# A nanobody interface on tRNA dimethylallyltransferase

The surface covered by the binder was a group of helices, loops and strand residues on tRNA dimethylallyltransferase from Negativicutes, mixing nonpolar side chains with acidic and basic ones. Every structure and binding outcome described here came from computation, not measurement.

Target sequence: MEKFKLIVILGATAVGKTALSLSLAKKLSTEIISGDSMLVYKGFDIGSAKPNKTELAEVKHHLIDILPPNAKYNVMDFCDEAKKIIANLNSAGKIPILAGGTGLYIKSLIEGYEFSEDKTKSTKSYFSKNGELVYDTFVIGLRRERGALYERINKRVEMMAKDGLFEEVENLLKYTDKTSQSMQGIGYKEVVSYLNNEISKAESIENIKKNTRHFAKRQFTWYKKMPYISWYDIDGLSEDEIFEKVYFDVMRRFSSSAQI

Starting nanobody (VHH): QVQLVESGGGSAQPGGSLRLSCAVSGSTSGIFAMGWFRQAPGKQRELVARITSNGGTTNYADSVKGRFTISRDNGWNTVYLQSNSLKPEDSAVYYCNVLKENVELEEVESYWGQGTQVTVSS

Predicted complex (target, then binder):
């Protein structure tokens, strides 16, 4: 019995995953699954860097805008839903694209973490037992030089403020409170601190930049623990050049599949 | 940081019942599973029961199925183990455990209580 097939796109925040995932999904006539812990929340659009309405309309995205602001969501919820979507898309002859934002979620899914045993479950997995992933998976890692990545992060945070991030958070506080899980995300907790008169607006923006850069550094360090990633150094490459390199490798990887 | 305090242990007669409770405090956001483990002298710690966040999916050790019931409150502040039809082989120290995600550190954190003794007369 053949394993279900999966394409995974990983990389630190602001690295360029969205453009690649859209181009690849359109070319392969498939759909995107979001591996992000924040994109599930309705109304959390600017601070989460959610794909815009045009991008969401071009390709079907799963696990985006599926929860109200006050809901709880975790790695187990993600894995349960993603497994169903992967099975359904494969049964329809499609190879789904999982666009990662949360490394814990992606690794837990594809390495097959089990939470039913009596030991620490985050360190026991199908992968650790068998030396193979749960799915027939091609894992694409995008990376940039640290300085270039940080400049992209800083610029994106400036644009979030200009695009109405503060107004977004004020509006969300009508539907949930500052203690909710969704409000603990980077981009939101710092604005809440500003709205509570704990820090200035300028300080909140600088804190978002700092926290996002720290998160990106942790993401890259964490991804190094995944030996199956095919890394692409994308500094100086256009979106078309990145797509062409990745698409060639995807077609070669799945050359025997009728699902391409 | 999450802190766990078990209660409700003690002595019981064979066929009796005990209700264990575990109070969960501290930073509880991101908790996705709670459970009870037990350890008898000279044996390895073993899972007794686990309940998950997304609809209360439960897992039980074969040795307790039909006799023990795990439950939790709506706020994820307390997990319970209703232990019915107790047998001498159920005697052990019972530990509360929670699993919590930390998406910023890309980790699953595991927290344990100090344990509560359950003794069933032989």
């Amino acid at each position: 019995m053949e394993k279900f097939k999966l394409i995974v796109i990983l990389g630190a925040t602001a690295v360029g995953k969205t453009a690649l995932s859209l181009s690849l999904a359109k070319k392969l006539s498939t759909e995107i699954i979001s591996g992000d812990s924040m994109l599930v929340y309705k109304g959390f659009d600017i601070g989460s860097a959610k794909p815009n309405k045009t991008e969401l309309a071009e390709v079907k995205h799963h696990l985006i805008d599926i929860l109200p602001p006050n809901a709880k969501y975790n790695v187990m919820d993600f894995c349960d839903e993603a497994k169903k979507i992967i099975a359904n898309l494969n049964s329809a002859g499609k190879i789904p694209i999982l666009a990662g934002g949360t490394g814990l979620y992606i690794k837990s899914l594809i390495e097959g973490y089990e939470f039913s045993e009596d030991k620490t479950k985050s360190t026991k997995s199908y992968f650790s037992k068998n030396g193979e992933l749960v799915y027939d998976t091609f894992v694409i890692g995008l990376r940039r030089e640290r300085g270039a990545l940080y400049e992209r992060i800083n610029k994106r945070v400036e644009m979030m403020a200009k695009d109405g991030l503060f107004e977004e958070v004020e509006n969300l506080l009508k539907y949930t409170d500052k203690t909710s899980q969704s409000m603990q995300g980077i981009g939101y907790k710092e604005v809440v601190s500003y709205l509570n008169n704990e820090i200035s607006k300028a300080e909140s923006i600088e804190n978002i930049k700092k926290n996002t850069r720290h998160f990106a550094k942790r993401q890259f360090t964490w991804y190094k623990k995944m030996p199956y990633i095919s890394w692409y150094d994308i500094d100086g490459l256009s979106e078309d050049e990145i797509f062409e390199k990745v698409y060639f490798d995807v077609m070669r990887r799945f050359s025997s599949s009728a699902q391409i | 940081q999450v802190q766990l305090v078990e209660s409700g242990g003690g002595s019981a007669q064979p066929g009796g019942s005990l209700r264990l409770s575990c109070a969960v405090s501290g930073s509880t956001s991101g908790i996705f599973a709670m459970g009870w483990f037990r350890q008898a002298p000279g044996k390895q710690r073993e899972l007794v029961a686990r309940i998950t966040s997304n609809g209360g999916t439960t897992n039980y050790a074969d040795s307790v199925k039909g006799r023990f019931t795990i439950s939790r409150d709506n706020g994820w502040n307390t997990v319970y183990l209703q232990s019915n039809s107790l047998k001498p082989e159920d005697s052990a120290v019972y530990y509360c455990n929670v699993l919590k995600e930390n998406v910023e550190l890309e980790e699953v954190e595991s927290y344990w209580g100090q344990g509560t003794q359950v003794t069933v007369s032989s």

Numbering is sequential along each chain and follows no antibody scheme. Target residues are marked as such; all others belong to the binder. Each variant was built on and compared with the reference, the best design up to that point, and its mutations were carried forward only where stated.

## Nonpolar contacts and the CDR3 loop

At first pass, F32S/V103S was predicted to hurt binding severely. F32 in CDR1 had rested against target N74, V75, M76 and F115, and V103 in CDR3 against target T102 and Y105. The variant could not be placed reliably on the target. Serine was probably too small and polar to replace this packing, although the two mutations were not separated.

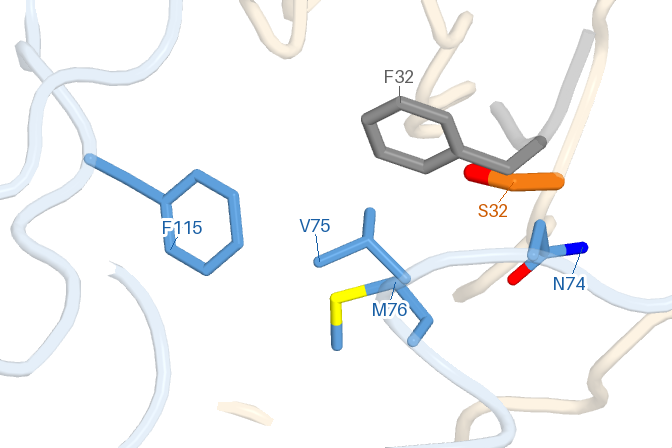
F32S beside target N74, V75, M76 and F115, with the old side chain gray, the new one orange and target residues blue. Here and below, any dashes link polar atoms that lie close in one sampled model; only those that persist from model to model count as bonds in the text.

The model suggested that V108I left affinity about where it was. Valine at this CDR3 position touched target L104, and the longer isoleucine also reached target Y113 and F115. The extra nonpolar contact brought no evident benefit.

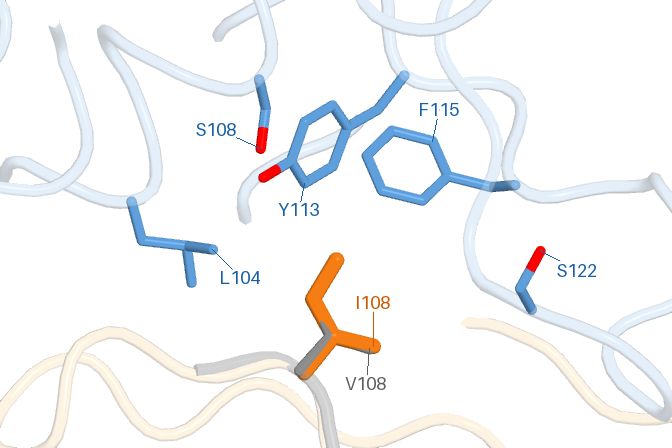
V108I with target L104, Y113 and F115.

Computed scoring placed E101D/E104T/L105V far below the reference. In CDR3, E101 had hydrogen-bonded to target Y105 and the target V75 backbone, E104 had formed a salt bridge with target K189, and L105 had lain against target R218. No dependable binding mode emerged. All three side chains became shorter and may have fallen out of reach of their partners.

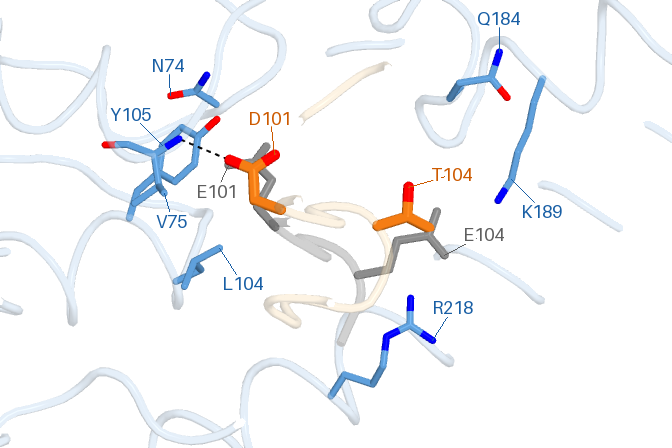
E101D and E104T with target V75, Y105, K189 and R218.

## CDR1 and the polar surface around target Q181

With S29N, recognition of the target was predicted to improve greatly, and this variant became the reference. Serine had only grazed target Q181. Asparagine packed against it and hydrogen-bonded to target K72 and the target T179 backbone, while N54 gained contact with target M76. The longer amide apparently bridged polar groups that serine could not reach.

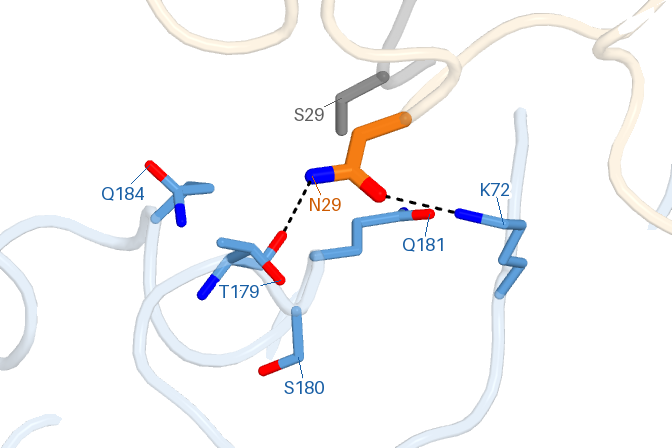
S29N with target K72, T179 and Q181.

N29H/S53E seemed, in prediction, to hurt binding. Histidine lay against target Q181 and Q184 but made neither of the asparagine's hydrogen bonds. In CDR2, glutamate gave up the bond from S53 to target N74, and N54 lost its packing against target M76 and D80. Either mutation could have been responsible.

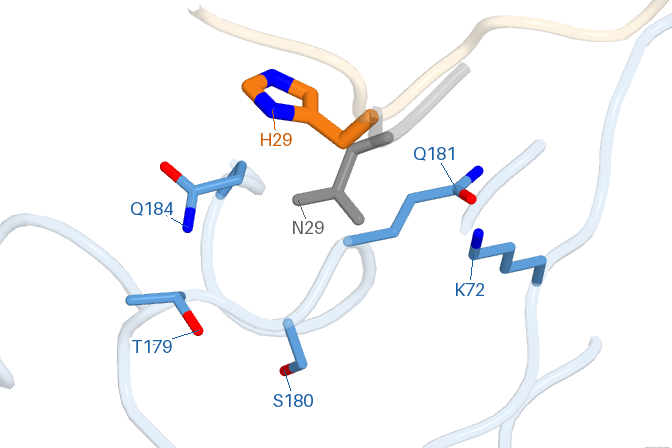
N29H with target K72, T179, Q181 and Q184.

Modelling indicated that G30N lowered affinity. Glycine had only brushed target N74 and Q181, whereas asparagine packed against the latter and bonded to it through its own backbone. These contacts did not explain the decline; the loop may have needed glycine's conformational freedom.

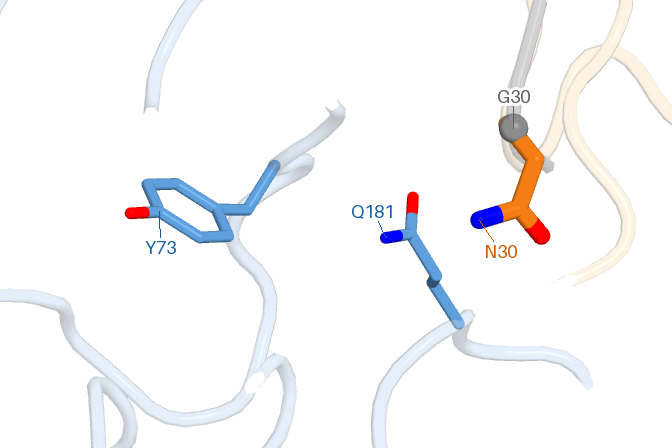
G30N with target Y73 and Q181.

## CDR3 and its neighboring loops

The prediction for V103N fell below the reference. Valine's packing against target T102 and Y105 gave way to glancing contacts, and E106 lost its hydrogen bond to the target L104 backbone. A polar amide appeared to be a poor substitute for a compact nonpolar group beside the tyrosine ring.

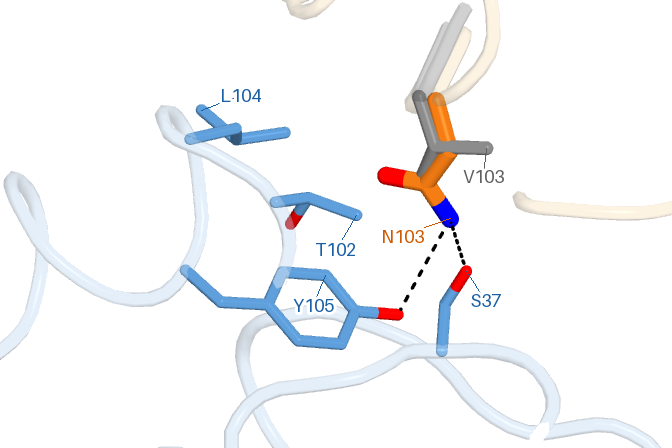
V103N with target S37, T102, L104 and Y105.

Recognition was expected to deteriorate with T52Y/V108Q. Tyrosine in CDR2 kept threonine's contact with target M76 and added none. Glutamine exchanged packing against target L104 and F115 for a hydrogen bond to the target S116 backbone. Despite gains elsewhere, V103 also came away from target T102 and Y105, so weaker CDR3 packing was a plausible cause.

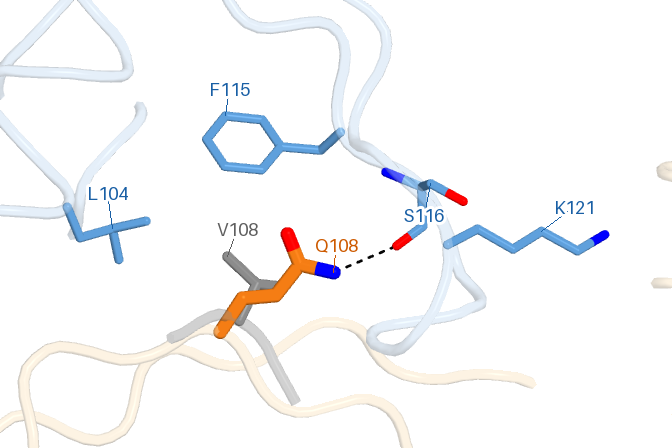
V108Q with target L104, F115 and S116.

As modelled, I31E/E104Q appeared to harm binding greatly. I31 in CDR1 had scarcely met target N74, and glutamate found no stable partner. Q104 still hydrogen-bonded to target K189 but lacked the charge for a salt bridge. The binder shifted, losing the bonds from N29 to target K72 and from S53 to target N74. Either the added or the removed charge might have displaced it.

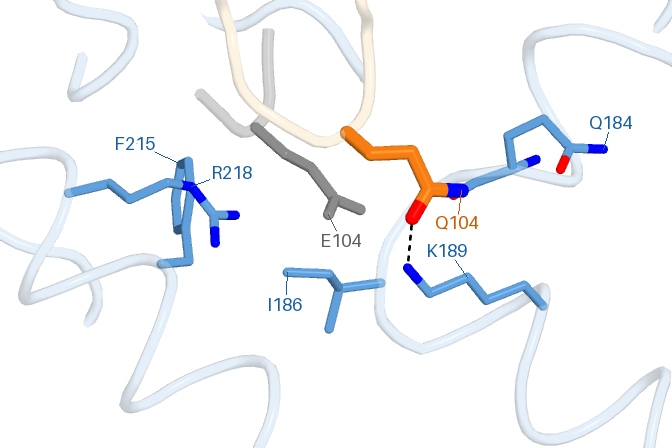
E104Q with target Q184, K189 and R218.

The model suggested much lower affinity for N97K/V103W. In CDR3, N97 had been in marginal contact with target E117, and lysine settled against target F115. Tryptophan met target Q181 instead of target T102 and Y105. The binder moved, and N29, E104 and L105 lost packing, possibly because the indole was too large for the space valine had occupied.

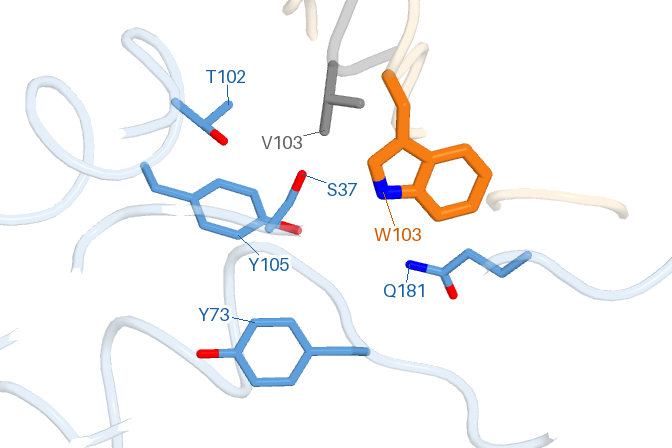
V103W with target T102, Y105 and Q181.

Computed scoring put T28V/N97D/L99Y about level with the reference. Position 28 in CDR1 stayed at the fringe of target K72. In CDR3, D97 gained a salt bridge with target K119, and Y99 kept contact with target F115 while trading target S116 for target T123. Lost packing at N54 and V108 may have offset the gains.

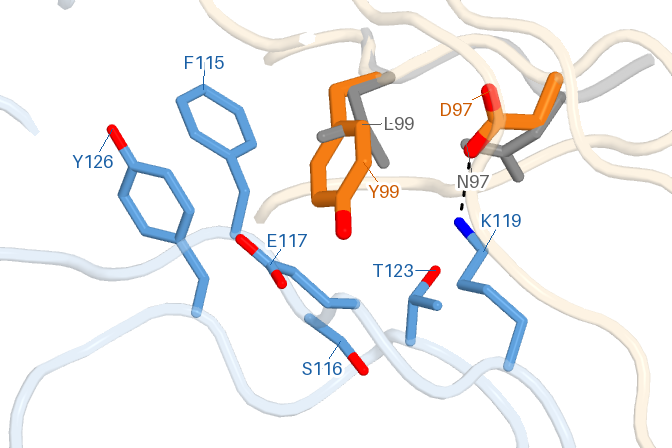
L99Y and N97D with target F115, S116, K119 and T123.

## The surface around target M76 and the flank of CDR3

With T52R/S53Y/V108I, predicted recognition improved, and all three mutations entered the reference. R52 retained contact with target M76 and added salt bridges to target D77 and D80. Y53 lay against target K72 in place of serine's bond to target N74. I108 added contact with target Y113 and a backbone hydrogen bond to target K119. Because V108I alone had been neutral in the starting design, the new charge pairing was an attractive explanation, but it was not isolated.

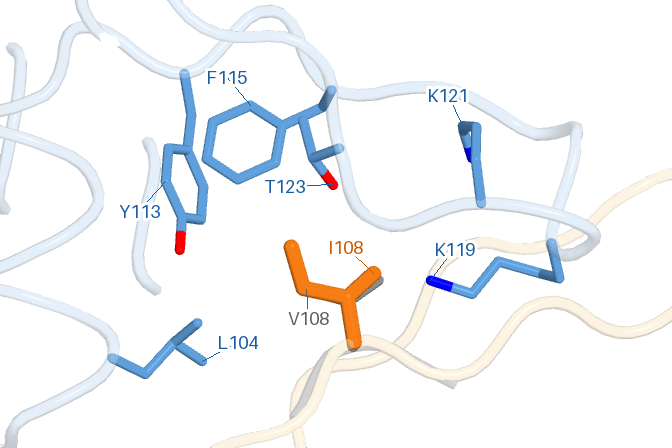
V108I with target L104, Y113, F115 and K119.

F32I/E106N seemed to help modelled binding, and the variant became the reference. Isoleucine covered the same patch as phenylalanine, target N74, V75, M76 and F115. N106 preserved glutamate's hydrogen bonds to the backbone of target G103 and L104, stayed against target W222 and added packing with target L104. The I31 backbone also gained a bond to target N74. A neutral amide may have suited its largely nonpolar surroundings, or isoleucine may have let CDR1 sit closer.

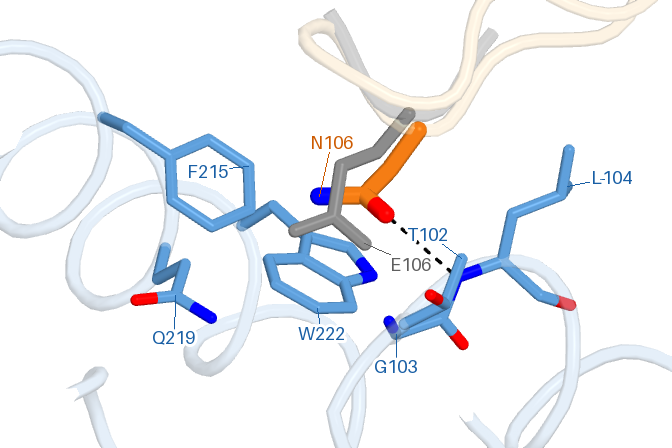
E106N with target G103, L104 and W222.

According to the model, S110A left affinity essentially unchanged. Neither serine nor alanine made lasting contact with the target from this CDR3 position, so the hydroxyl appeared dispensable.

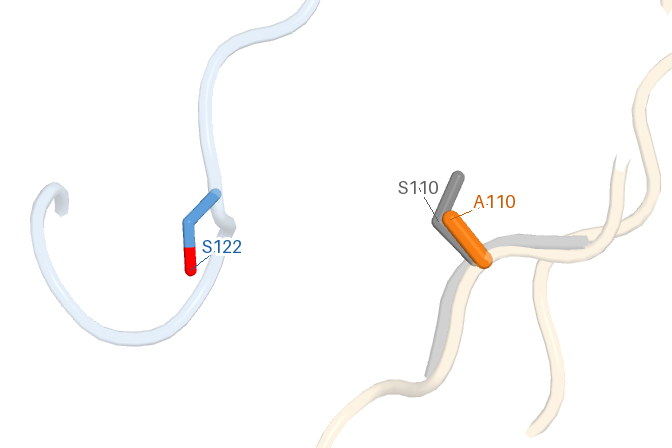
S110A with target S122.

The prediction for I32F/Y53S placed it below the reference. Phenylalanine touched the same residues as isoleucine, and serine regained its bond to target N74 at the cost of packing against target K72. CDR1, however, lost hydrogen bonds from T28 to target K72 and from N29 and G30 to target Q181. One or both reversions may have changed how that loop was seated.

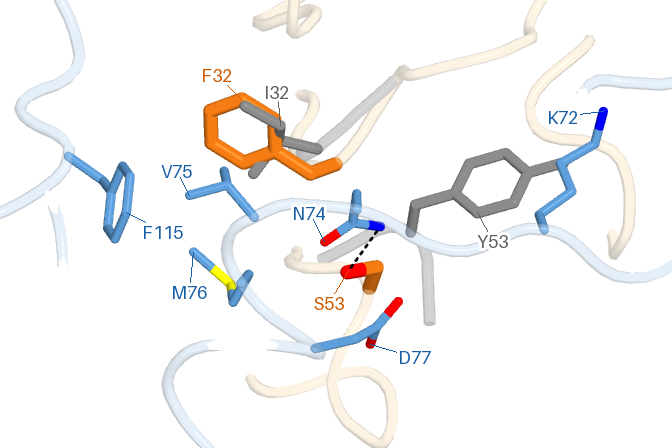
I32F and Y53S with target K72, N74, M76 and F115.

Recognition was predicted to deteriorate sharply with I32R/E104M. Arginine lost isoleucine's contact with target V75 and brought a charge beside target M76 and F115. Methionine lay against target I186 and F215 but forfeited glutamate's salt bridges to target K189 and R218. Both changes plausibly mismatched their surroundings.

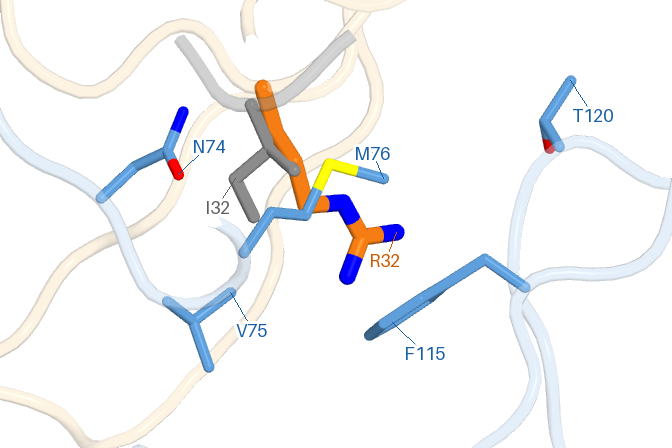
I32R with target N74, V75, M76 and F115.

## The interface as a whole

The best design overall was the variant that introduced F32I/E106N. It carried S29N/F32I/T52R/S53Y/E106N/V108I, had a confidently modelled interface and was predicted to bind far better than the starting nanobody.

Final sequence: QVQLVESGGGSAQPGGSLRLSCAVSGSTNGIIAMGWFRQAPGKQRELVARIRYNGGTTNYADSVKGRFTISRDNGWNTVYLQSNSLKPEDSAVYYCNVLKENVELNEIESYWGQGTQVTVSS

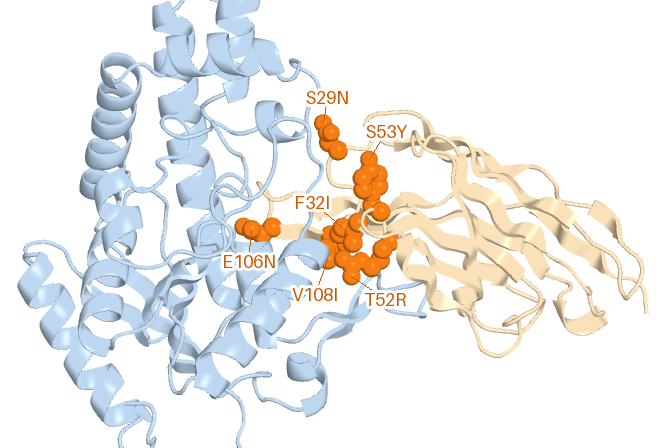
The final complex, with the target pale blue, the binder pale orange and side chains that differ from the start as orange spheres.

In CDR1, the predictions favored asparagine at 29, bonding to target K72 and T179; this was the only gain traced to a single mutation. They also favored glycine at 30 and a nonpolar residue at 32 against target V75, M76 and F115. In CDR3, they favored a compact nonpolar side chain at 103 beside target Y105. Evidence from combined mutations supported glutamate at 101 for hydrogen bonding and at 104 for target K189 and R218, asparagine at 106, and an aliphatic residue at 108. Similar evidence supported arginine at 52 facing target D77 and D80, with tyrosine at 53 against target K72.

The predictions disfavored variants with polar or charged residues at 32, polar or bulky residues at 103, or no negative charge at 104. Extra contacts alone did not reliably raise predicted affinity, as G30N and V108I showed.